# Editing a minibinder against an archaeal IMP dehydrogenase

The target was inosine-5'-monophosphate dehydrogenase from Euryarchaeota, an enzyme of guanine nucleotide synthesis. The sequence used may represent just one domain.

Target sequence: MAREFGLEVRDVMTYPAITEDEDASVAKISKDMKMSEIGSLVITKEDKPVGIVTDRDIVIKVMMKGRNPGKLKVKEIMSSPLVTIEADTSLRGACKLLLEKGIRRLLVIEDGELVGIVSLRNIVTREPMHVRKYLF

The site combined nonpolar side chains, including Tyr15, Pro16, Ile18 and Val115, with the acidic residues Asp32, Glu37, Asp47, Glu110, Asp111 and Glu113. The starting design, a 71-residue minibinder, met this surface mainly through its fourth helix.

Starting sequence: ERYLRIARKLYRRPKEATPEQVAEVLRALGEDAEEFLAKNAGKSPKQIANKVLQRFYLKFGKKGQEELAAR

Predicted starting complex, target first:
């Protein structure tokens, strides 16, 4: 299906999405980012996505303010609301949404469930000529 | 290794995950498979597979994800 209609979000997304509970410490989130070599995580409450946290959030909201990452819960620094996109969305559709919302990442949903995270970088890295075509 | 083959199946066909496949991958990760399955008993095969793959990715990092994605 996807191969017949060109690349879709599922073809370039980071999969699986790495998630942590909203009560996890910022220190734990930082270790997850290091181990998985990712710059963002989806935050859940009872397995439902409720926010996103980035390494930039940790720098700005924790380190620059002299706060202790071992004593902070990720829900205290996470971003809401979330912007989602369906896994079968075209790369052009994903690019448009990222640009229209002025955001760097979208949560990818398939069958009502979080499956991945997609960024403009994911799209540009995999399909630079495809992205230019849809943007211009 | 057998658990890697199973992990690749979960990656490619998460809707087809079985408790046996999940348990085998979790045991290879050093996780308590029985506890995991009990905690997640109300979830769909796809939900369970995704959680197991998250555990795999957290343990083995980006290189592990690339191993599962390799053709």
């Amino acid at each position: 299906m996807a191969r017949e209609f060109g690349l879709e979000v599922r073809d370039v997304m980071t999969y699986p999405a790495i998630t942590e509970d909203e009560d996890a410490s910022v220190a734990k989130i930082s270790k997850d980012m290091k181990m998985s070599e990712i710059g963002s995580l989806v935050i859940t409450k009872e397995d439902k996505p409720v926010g996103i946290v980035t390494d930039r959030d940790i720098v700005i909201k924790v380190m620059m303010k002299g706060r202790n990452p071992g004593k902070l819960k990720v829900k205290e620094i996470m971003s809401s609301p979330l912007v989602t996109i369906e896994a079968d969305t075209s790369l052009r559709g994903a690019c448009k949404l990222l640009l229209e919302k002025g955001i760097r990442r979208l949560l990818v949903i398939e069958d009502g469930e979080l499956v991945g995270i997609v960024s403009l970088r994911n799209i540009v890295t995999r399909e630079p000529m495809h992205v230019r075509k849809y943007l211009f | 290794e057998r658990y890697l083959r199973i992990a690749r199946k979960l990656y490619r066909r998460p809707k087809e995950a079985t408790p046996e496949q999940v348990a085998e991958v979790l045991r290879a990760l050093g996780e308590d498979a029985e506890e995991f399955l009990a905690k997640n008993a109300g979830k769909s095969p796809k939900q369970i597979a995704n959680k197991v793959l998250q555990r795999f990715y957290l343990k083995f990092g980006k290189k592990g994800q690339e191993e599962l994605a390799a053709r």

All structures and effects on binding here are a model's presumably reasonable guesses, and none was measured. Each trial edited the best design so far, called the parent, and was compared with it. Edits always refer to binder residues.

## Trial 1: Gln54Met and Leu58Val

Both edits fell in helix 4. Gln54 lay against the target's Pro16 and Ala17 and hydrogen-bonded to Thr19, while Leu58 touched the target's Ile18 and Asp32.

The pair likely made a looser binder than the parent, by prediction, and was dropped. The variant could not be placed reliably on the target. Losing glutamine's polar amide or leucine's reach might have mattered, but neither was tested separately here.

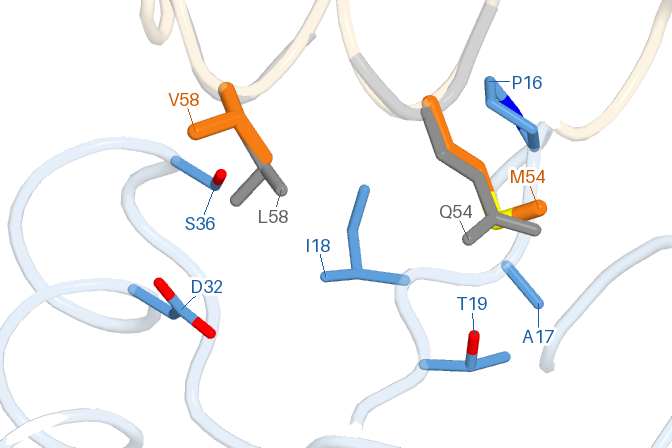
Gln54Met and Leu58Val overlaid on the parent's pose, with old side chains gray, new ones orange, and target residues Pro16, Ala17, Ile18, Thr19, Asp32 and Ser36 blue. Dashes in these pictures mark polar contacts in a single prediction; the text counts only contacts that most of the models share.

## Trial 2: Glu31Ile and Lys46Arg

Glu31 sat in a loop with no lasting target contact. Lys46, in helix 4, formed salt bridges with the target's Glu110 and Asp111 and hydrogen-bonded to the Glu110 backbone.

Following these edits, the complex showed greatly improved predicted binding, and the variant became the parent. Arg46 kept those salt bridges, added one to the target's Glu113 and rested against Val115. The binder's Ser44 replaced Gln47 as a hydrogen-bond partner of Glu113, and its Asn50 lost a bond to the target's Tyr15. Arginine's broad guanidinium group plausibly suited the clustered acids, although Ile31, still without a stable contact, may have contributed indirectly.

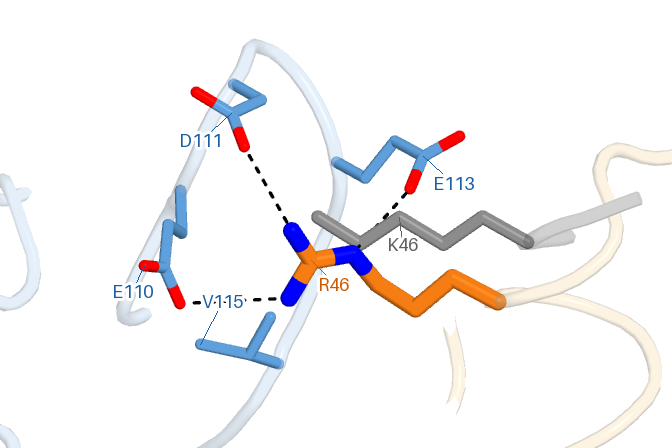
Lys46Arg beside the target's Glu110, Asp111, Glu113 and Val115.

## Trial 3: Leu53Ser

Leu53, in helix 4, rested on the target's Pro16. The binder with Leu53Ser was predicted to underperform the parent, so leucine stayed. Serine still touched Pro16, but a small polar side chain probably covered the nonpolar ring less well.

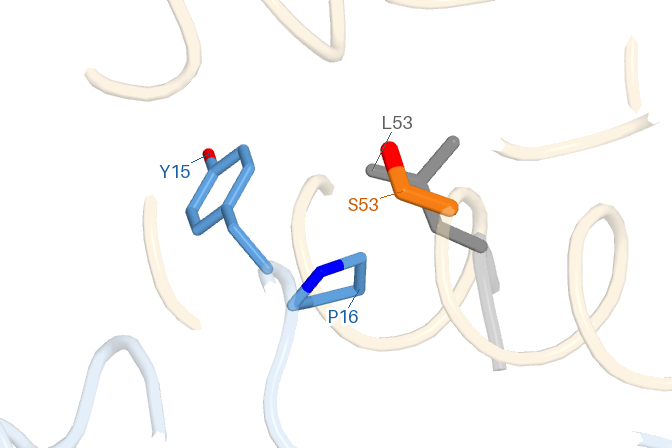
Leu53Ser beside the target's Tyr15 and Pro16.

## Trial 4: Arg46Lys and Leu58Met

Arg46 spanned the target's Glu110, Asp111 and Glu113, while Leu58, farther along the helix, leaned on the target's Asp32.

Per the model, these edits probably lowered affinity sharply, and both were discarded. No trustworthy pose emerged to explain why. Lysine may have served the acidic cluster less well, but methionine could have shared the blame.

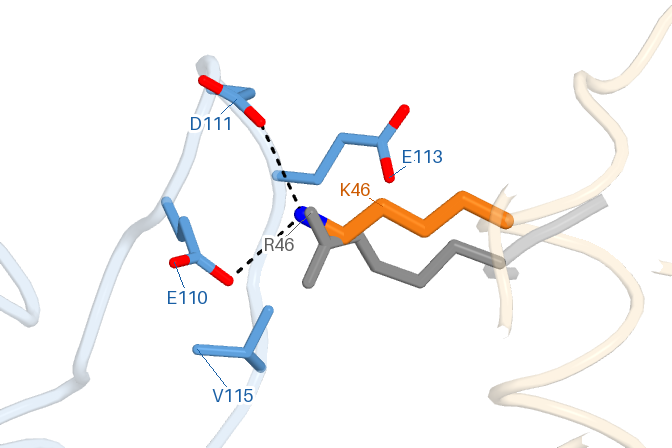
Arg46Lys with the target's Glu110, Asp111, Glu113 and Val115.

## Trial 5: Gly61Glu

Gly61, in the loop after helix 4, only grazed the target's Met35 and Glu37. Gly61Glu was predicted to make the binder looser than the parent and was not kept.

Glutamate reached the target's Met35, Lys133 and Tyr134, but also sat near the negative charge of Glu37. The binder shifted, and its Tyr57 lost contacts with the target's Pro16 and the Tyr15 backbone. A side chain here may have been hard to fit without disturbing the existing interface.

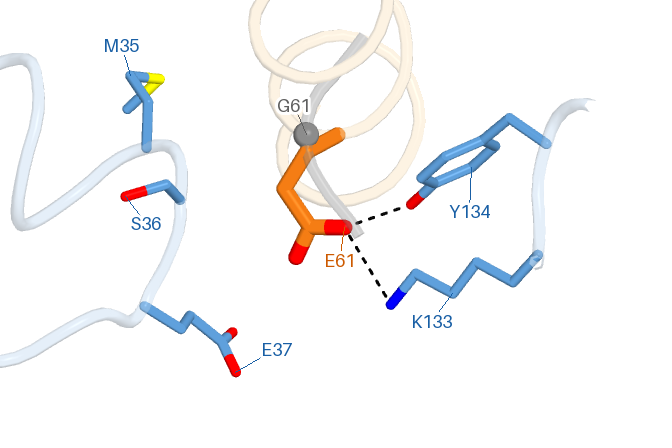
Gly61Glu with the target's Met35, Ser36, Glu37, Lys133 and Tyr134.

## Trial 6: Asn50Leu

Asn50, in helix 4, touched the target's Pro16. Following Asn50Leu, the modelled complex showed improved binding, and the edit was carried forward.

Leucine nestled against the target's Tyr15, Pro16 and Val115, while the binder's Arg46 gained a hydrogen bond to the Glu110 backbone. A hydrocarbon side chain probably suited this nonpolar patch better than an amide that made no hydrogen bond to the target.

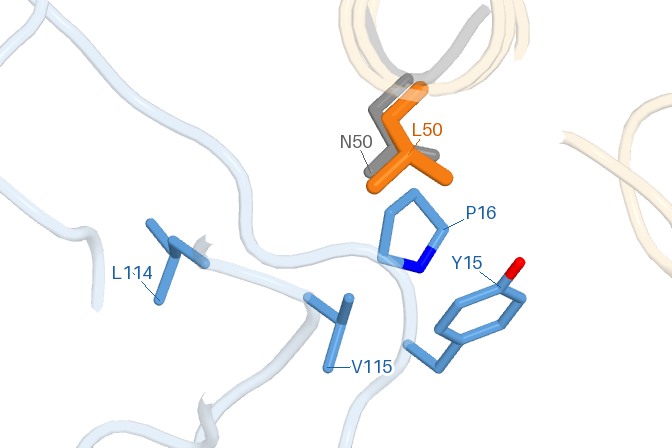
Asn50Leu among the target's Tyr15, Pro16, Leu114 and Val115.

## Trial 7: Gln54Arg and Tyr57Phe

Gln54 now hydrogen-bonded to the target's Ala17 and Thr19. One helical turn away, Tyr57 bonded to the target's Tyr15 backbone and lay against Tyr15, Pro16, Ile18 and Ile38.

The binder with both edits fell short of the parent in the prediction and was set aside. Arg54 kept the bond to Ala17 but not those to Thr19, and Phe57 touched only Pro16 and Ile18. Lost hydrogen bonding was a plausible cause at either position, since phenylalanine lacks tyrosine's hydroxyl.

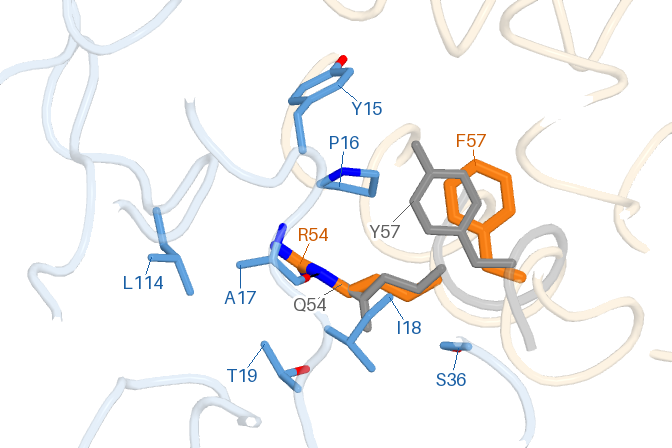
Gln54Arg and Tyr57Phe along the target's Tyr15, Pro16, Ala17, Ile18 and Thr19.

## Trial 8: Arg46Glu and Lys62Asn

Arg46 paired with the target's acidic cluster, and Lys62, in helix 5, hydrogen-bonded through its backbone to the target's Glu37.

According to the model, the edits probably cut affinity severely, so the parent stood. Glu46 put a negative charge beside the target's Glu110, Asp111 and Glu113, while Asn62 simply rested on Glu37. Turning attraction into repulsion was the likeliest explanation, though the edits were not separated.

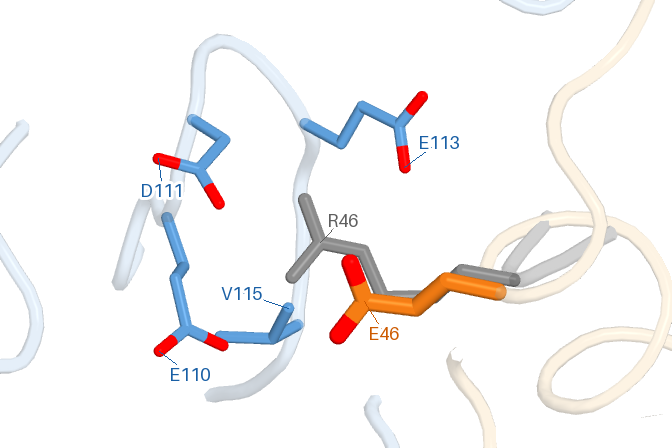
Arg46Glu facing the target's Glu110, Asp111, Glu113 and Val115.

## Trial 9: Tyr57Ala and Lys59Leu

Tyr57 covered the target's Tyr15, Pro16, Ile18 and Ile38, whereas Lys59, also in helix 4, merely brushed the target's Met35.

The pair likely loosened computed binding relative to the parent and was rejected. Ala57 hardly reached the target, Leu59 remained peripheral, and the binder's Leu53 lost touch with Pro16. The contacts suggested that the missing aromatic side chain was the larger cost.

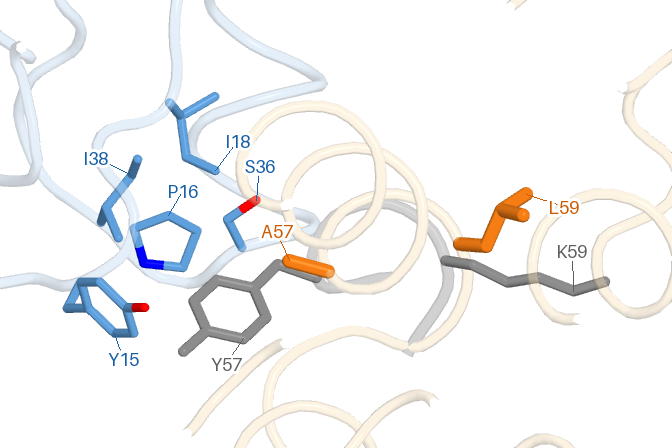
Tyr57Ala and Lys59Leu with the target's Tyr15, Pro16, Ile18, Ser36 and Ile38.

## Trial 10: Pro14Asp and Lys62Arg

Pro14, in a binder loop, skimmed the target's Tyr15. Lys62 made its backbone hydrogen bond to the target's Glu37.

After these edits, the complex showed heavily impaired predicted binding, and the variant was dropped. Arg62 added a salt bridge to Glu37, and Asp14 found no stable partner. Meanwhile, the binder's Arg46 lost its bond to the Glu110 backbone, its salt bridge to Glu113 and its contact with Val115. Replacing a rigid proline with an acid may have unsettled that side of the interface.

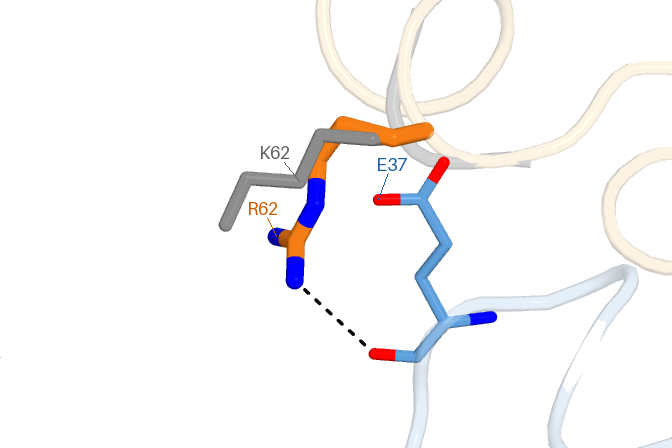
Lys62Arg beside the target's Glu37.

## Trial 11: Lys43Tyr and Lys51Arg

Lys43, in a loop, and Lys51, in helix 4, both formed salt bridges with the target's Asp47. The edited binder was computed to underperform the parent, and both lysines stayed.

Arg51 preserved its salt bridge, while Tyr43 lay against Asp47 and hydrogen-bonded to it. A neutral side chain may have been a poor substitute for a positive one beside this acid, although arginine's part was unresolved.

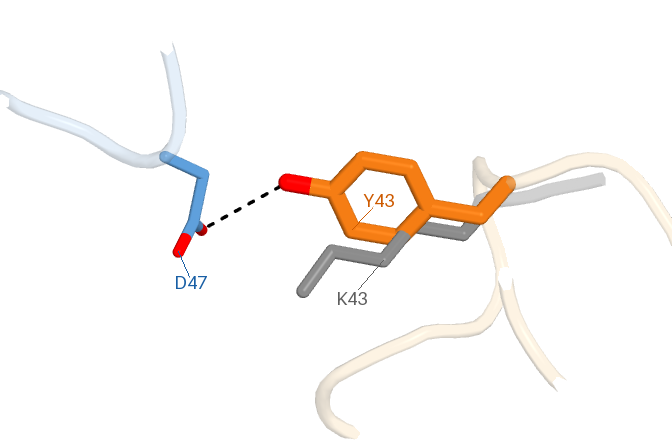
Lys43Tyr beside the target's Asp47.

## Trial 12: Arg46Ser and Gln47Tyr

Arg46 engaged the target's acidic cluster and Val115, and its helix neighbour Gln47 touched the target's Glu113.

Per the model, the pair probably lowered affinity, and neither edit was kept. Ser46 scarcely reached Glu113. Tyr47 hydrogen-bonded to the target's Asp47, which lost its salt bridge with the binder's Lys51. The new bond presumably could not repay the missing charge pairs.

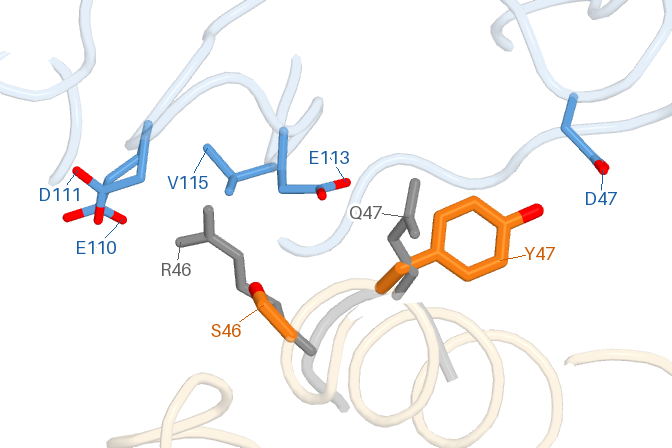
Arg46Ser and Gln47Tyr with the target's Asp47, Glu110, Asp111, Glu113 and Val115.

## Trial 13: Gln47Trp and Lys62Tyr

Aromatic residues replaced Gln47, which rested on the target's Glu113, and Lys62, whose backbone bonded to the target's Glu37.

The edits left the binder neither clearly tighter nor looser in the prediction, so the parent was retained. Trp47 settled on the target's Asp47 and Tyr62 on Glu37. The binder's Lys51 traded its salt bridge for a hydrogen bond to the target's Thr19. Either both positions tolerated bulk, or opposing effects cancelled.

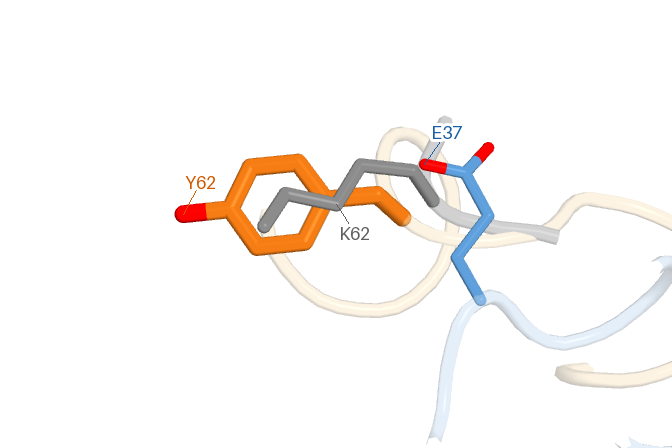
Lys62Tyr beside the target's Glu37.

## Trial 14: Arg55Glu and Lys62Arg

Arg55, in helix 4, had no persistent target contact, and Lys62 held the target's Glu37 only through its own backbone.

Following these edits, the complex showed improved predicted binding, and the variant became the parent. Arg62 added a salt bridge to Glu37, while Glu55 found no partner on the target. The binder's Lys51 lost its salt bridge, and Gln54 lost its bond to the target's Thr19 side chain.

The new charge pair may have helped, but so might an indirect effect of Glu55. Lys62Arg had also appeared in the large predicted loss of trial 10, which suggested that the accompanying edit mattered considerably.

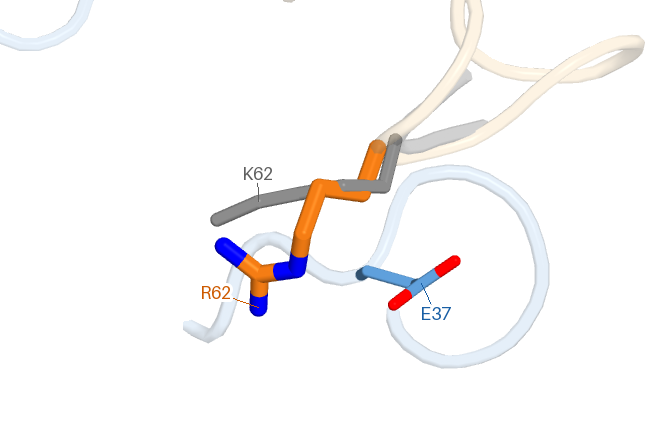
Lys62Arg with the target's Glu37.

## Trial 15: Lys15Arg and Gly61Gln

Both edits fell in loops. Lys15 paired with the target's Asp111, and Gly61 lightly touched the target's Met35, Ser36 and Glu37.

The binder with these edits was predicted to fall far behind the parent and was discarded. Arg15 kept the salt bridge and Gln61 hydrogen-bonded to Glu37, but the binder moved. Its Arg46 lost the target's Asp111, and its Tyr57 lost the target's Tyr15. The resemblance to trial 5 hinted that replacing glycine was responsible, without clearing Arg15.

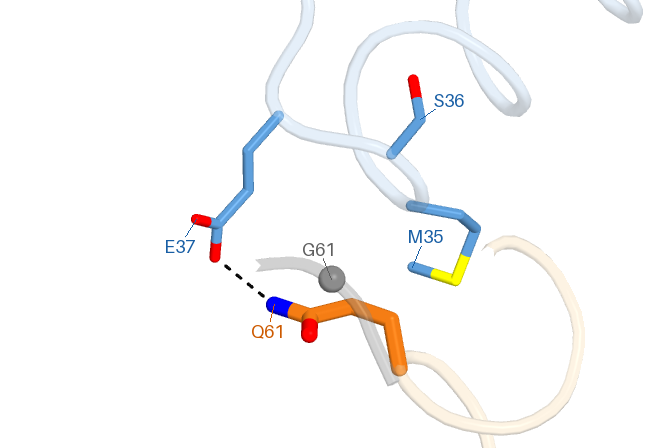
Gly61Gln near the target's Met35, Ser36 and Glu37.

## Trial 16: Lys43Trp

Lys43 lay against the target's Asp47 and formed a salt bridge with it. By the model's estimate, Lys43Trp probably reduced affinity, so lysine stayed.

Tryptophan still touched Asp47 but could not pair with its charge. Together with the earlier tyrosine variant, this suggested that positive charge mattered more here than surface area.

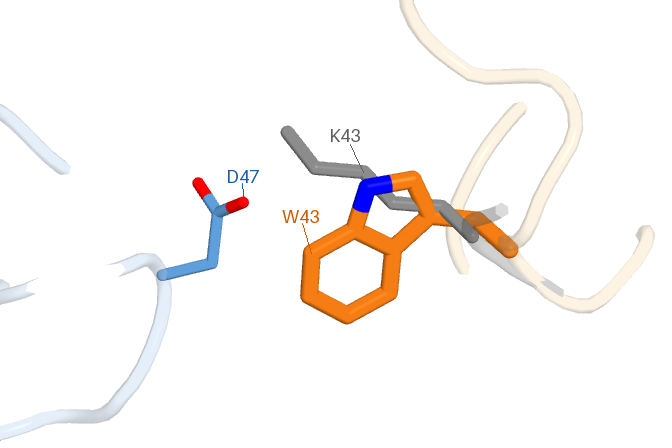
Lys43Trp beside the target's Asp47.

## Trial 17: Arg46Lys

Arg46 formed salt bridges with the target's Glu110, Asp111 and Glu113 and touched Val115. Restoring lysine alone likely made a looser binder, as modelled, and arginine was retained.

Lysine held Glu110 and Asp111 but missed Glu113 and Val115. Because the charge was unchanged, arginine's reach and shape probably made the difference. This also supported a role for Lys46Arg in the predicted gain of trial 2.

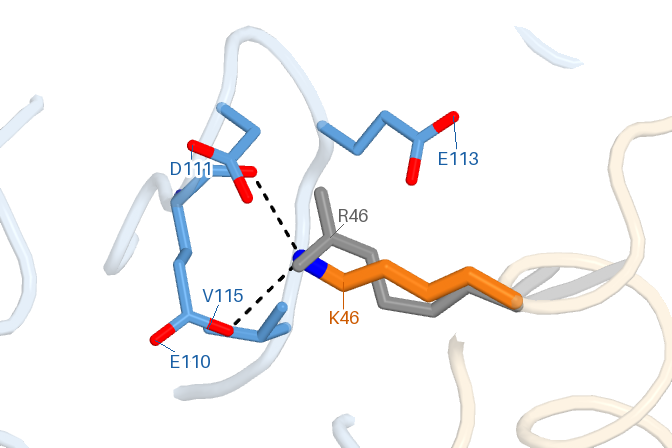
Arg46Lys beside the target's Glu110, Asp111, Glu113 and Val115.

## Trial 18: Leu58Ala

Leu58 leaned on the target's Asp32. Following Leu58Ala, the complex showed impaired computed binding, and the edit was dropped.

Alanine only grazed the target's Met35 and Ser36, and the neighbouring binder residue Tyr57 lost its packing against the target's Tyr15 and Ile38. Leucine's bulk may have helped seat this end of the helix.

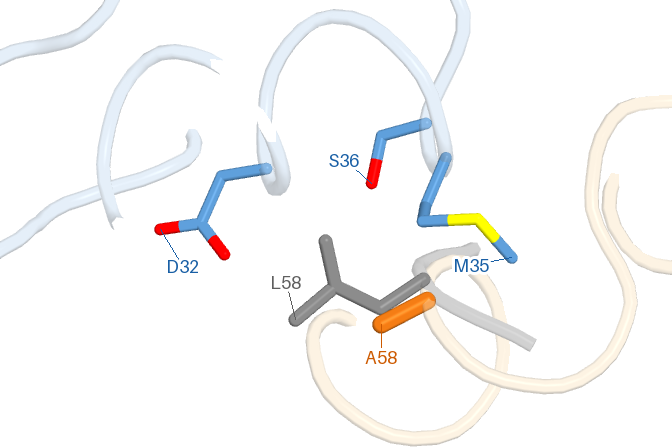
Leu58Ala near the target's Asp32, Met35 and Ser36.

## Trial 19: Leu58Asp

The same leucine, resting on the target's Asp32, was changed to aspartate. The binder with Leu58Asp was predicted to underperform the parent by a wide margin and was rejected.

Asp58 sat close to the similarly charged Asp32, and the binder's Tyr57 lost the same contacts as with alanine. Repulsion added to lost packing plausibly explained the larger drop.

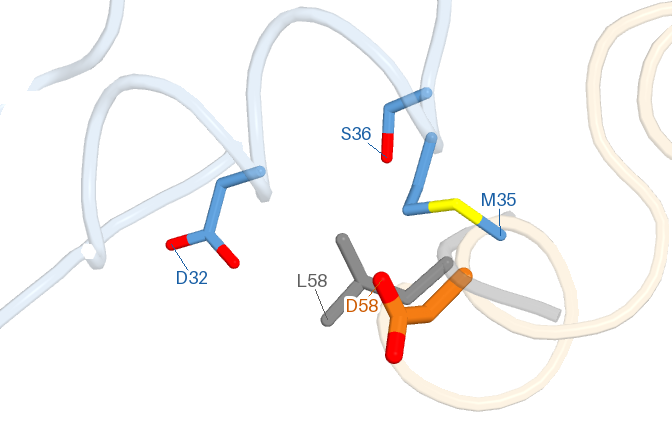
Leu58Asp near the target's Asp32, Met35 and Ser36.

## The final design

The best design came from trial 14. It carried Glu31Ile, Lys46Arg, Asn50Leu, Arg55Glu and Lys62Arg, had a confidently modelled interface, and was predicted to bind far better than the starting design.

Final sequence: ERYLRIARKLYRRPKEATPEQVAEVLRALGIDAEEFLAKNAGKSPRQIALKVLQEFYLKFGRKGQEELAAR

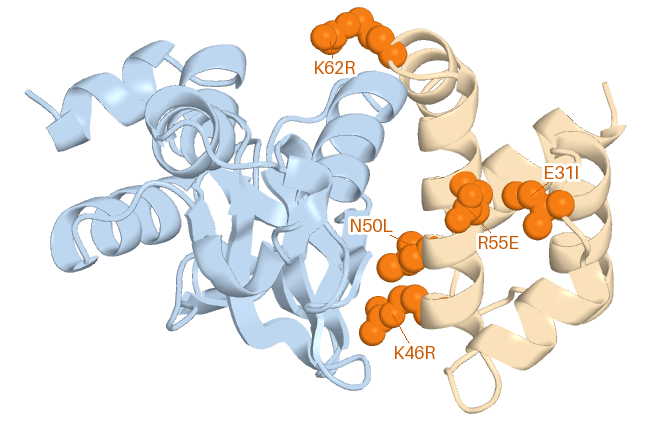
The final complex, with the target pale blue, the binder pale orange and side chains that differ from the start as orange spheres.

## What this target wants from a binder

The predictions favored an interface carried by helix 4. Arginine at binder position 46 suited the target's Glu110, Asp111 and Glu113 better than lysine did. Leucines at positions 50 and 53 covered the patch around the target's Pro16, and leucine at 58 was preferred to alanine or aspartate. Gln54 and Tyr57 combined packing with hydrogen bonds to the target's backbone and seemed worth keeping, though they were changed only in paired edits.

Around that helix, the predictions favored lysine at binder position 43, facing the target's Asp47, and glycine at 61. Arginine at 62 paired with the target's Glu37, but its benefit was never isolated, nor were those of Ile31 and Glu55.

They disfavored acids placed near the target's acids, smaller replacements for the main packing residues, and long side chains at position 61. New contacts often accompanied weaker predicted binding when established ones were lost along the way.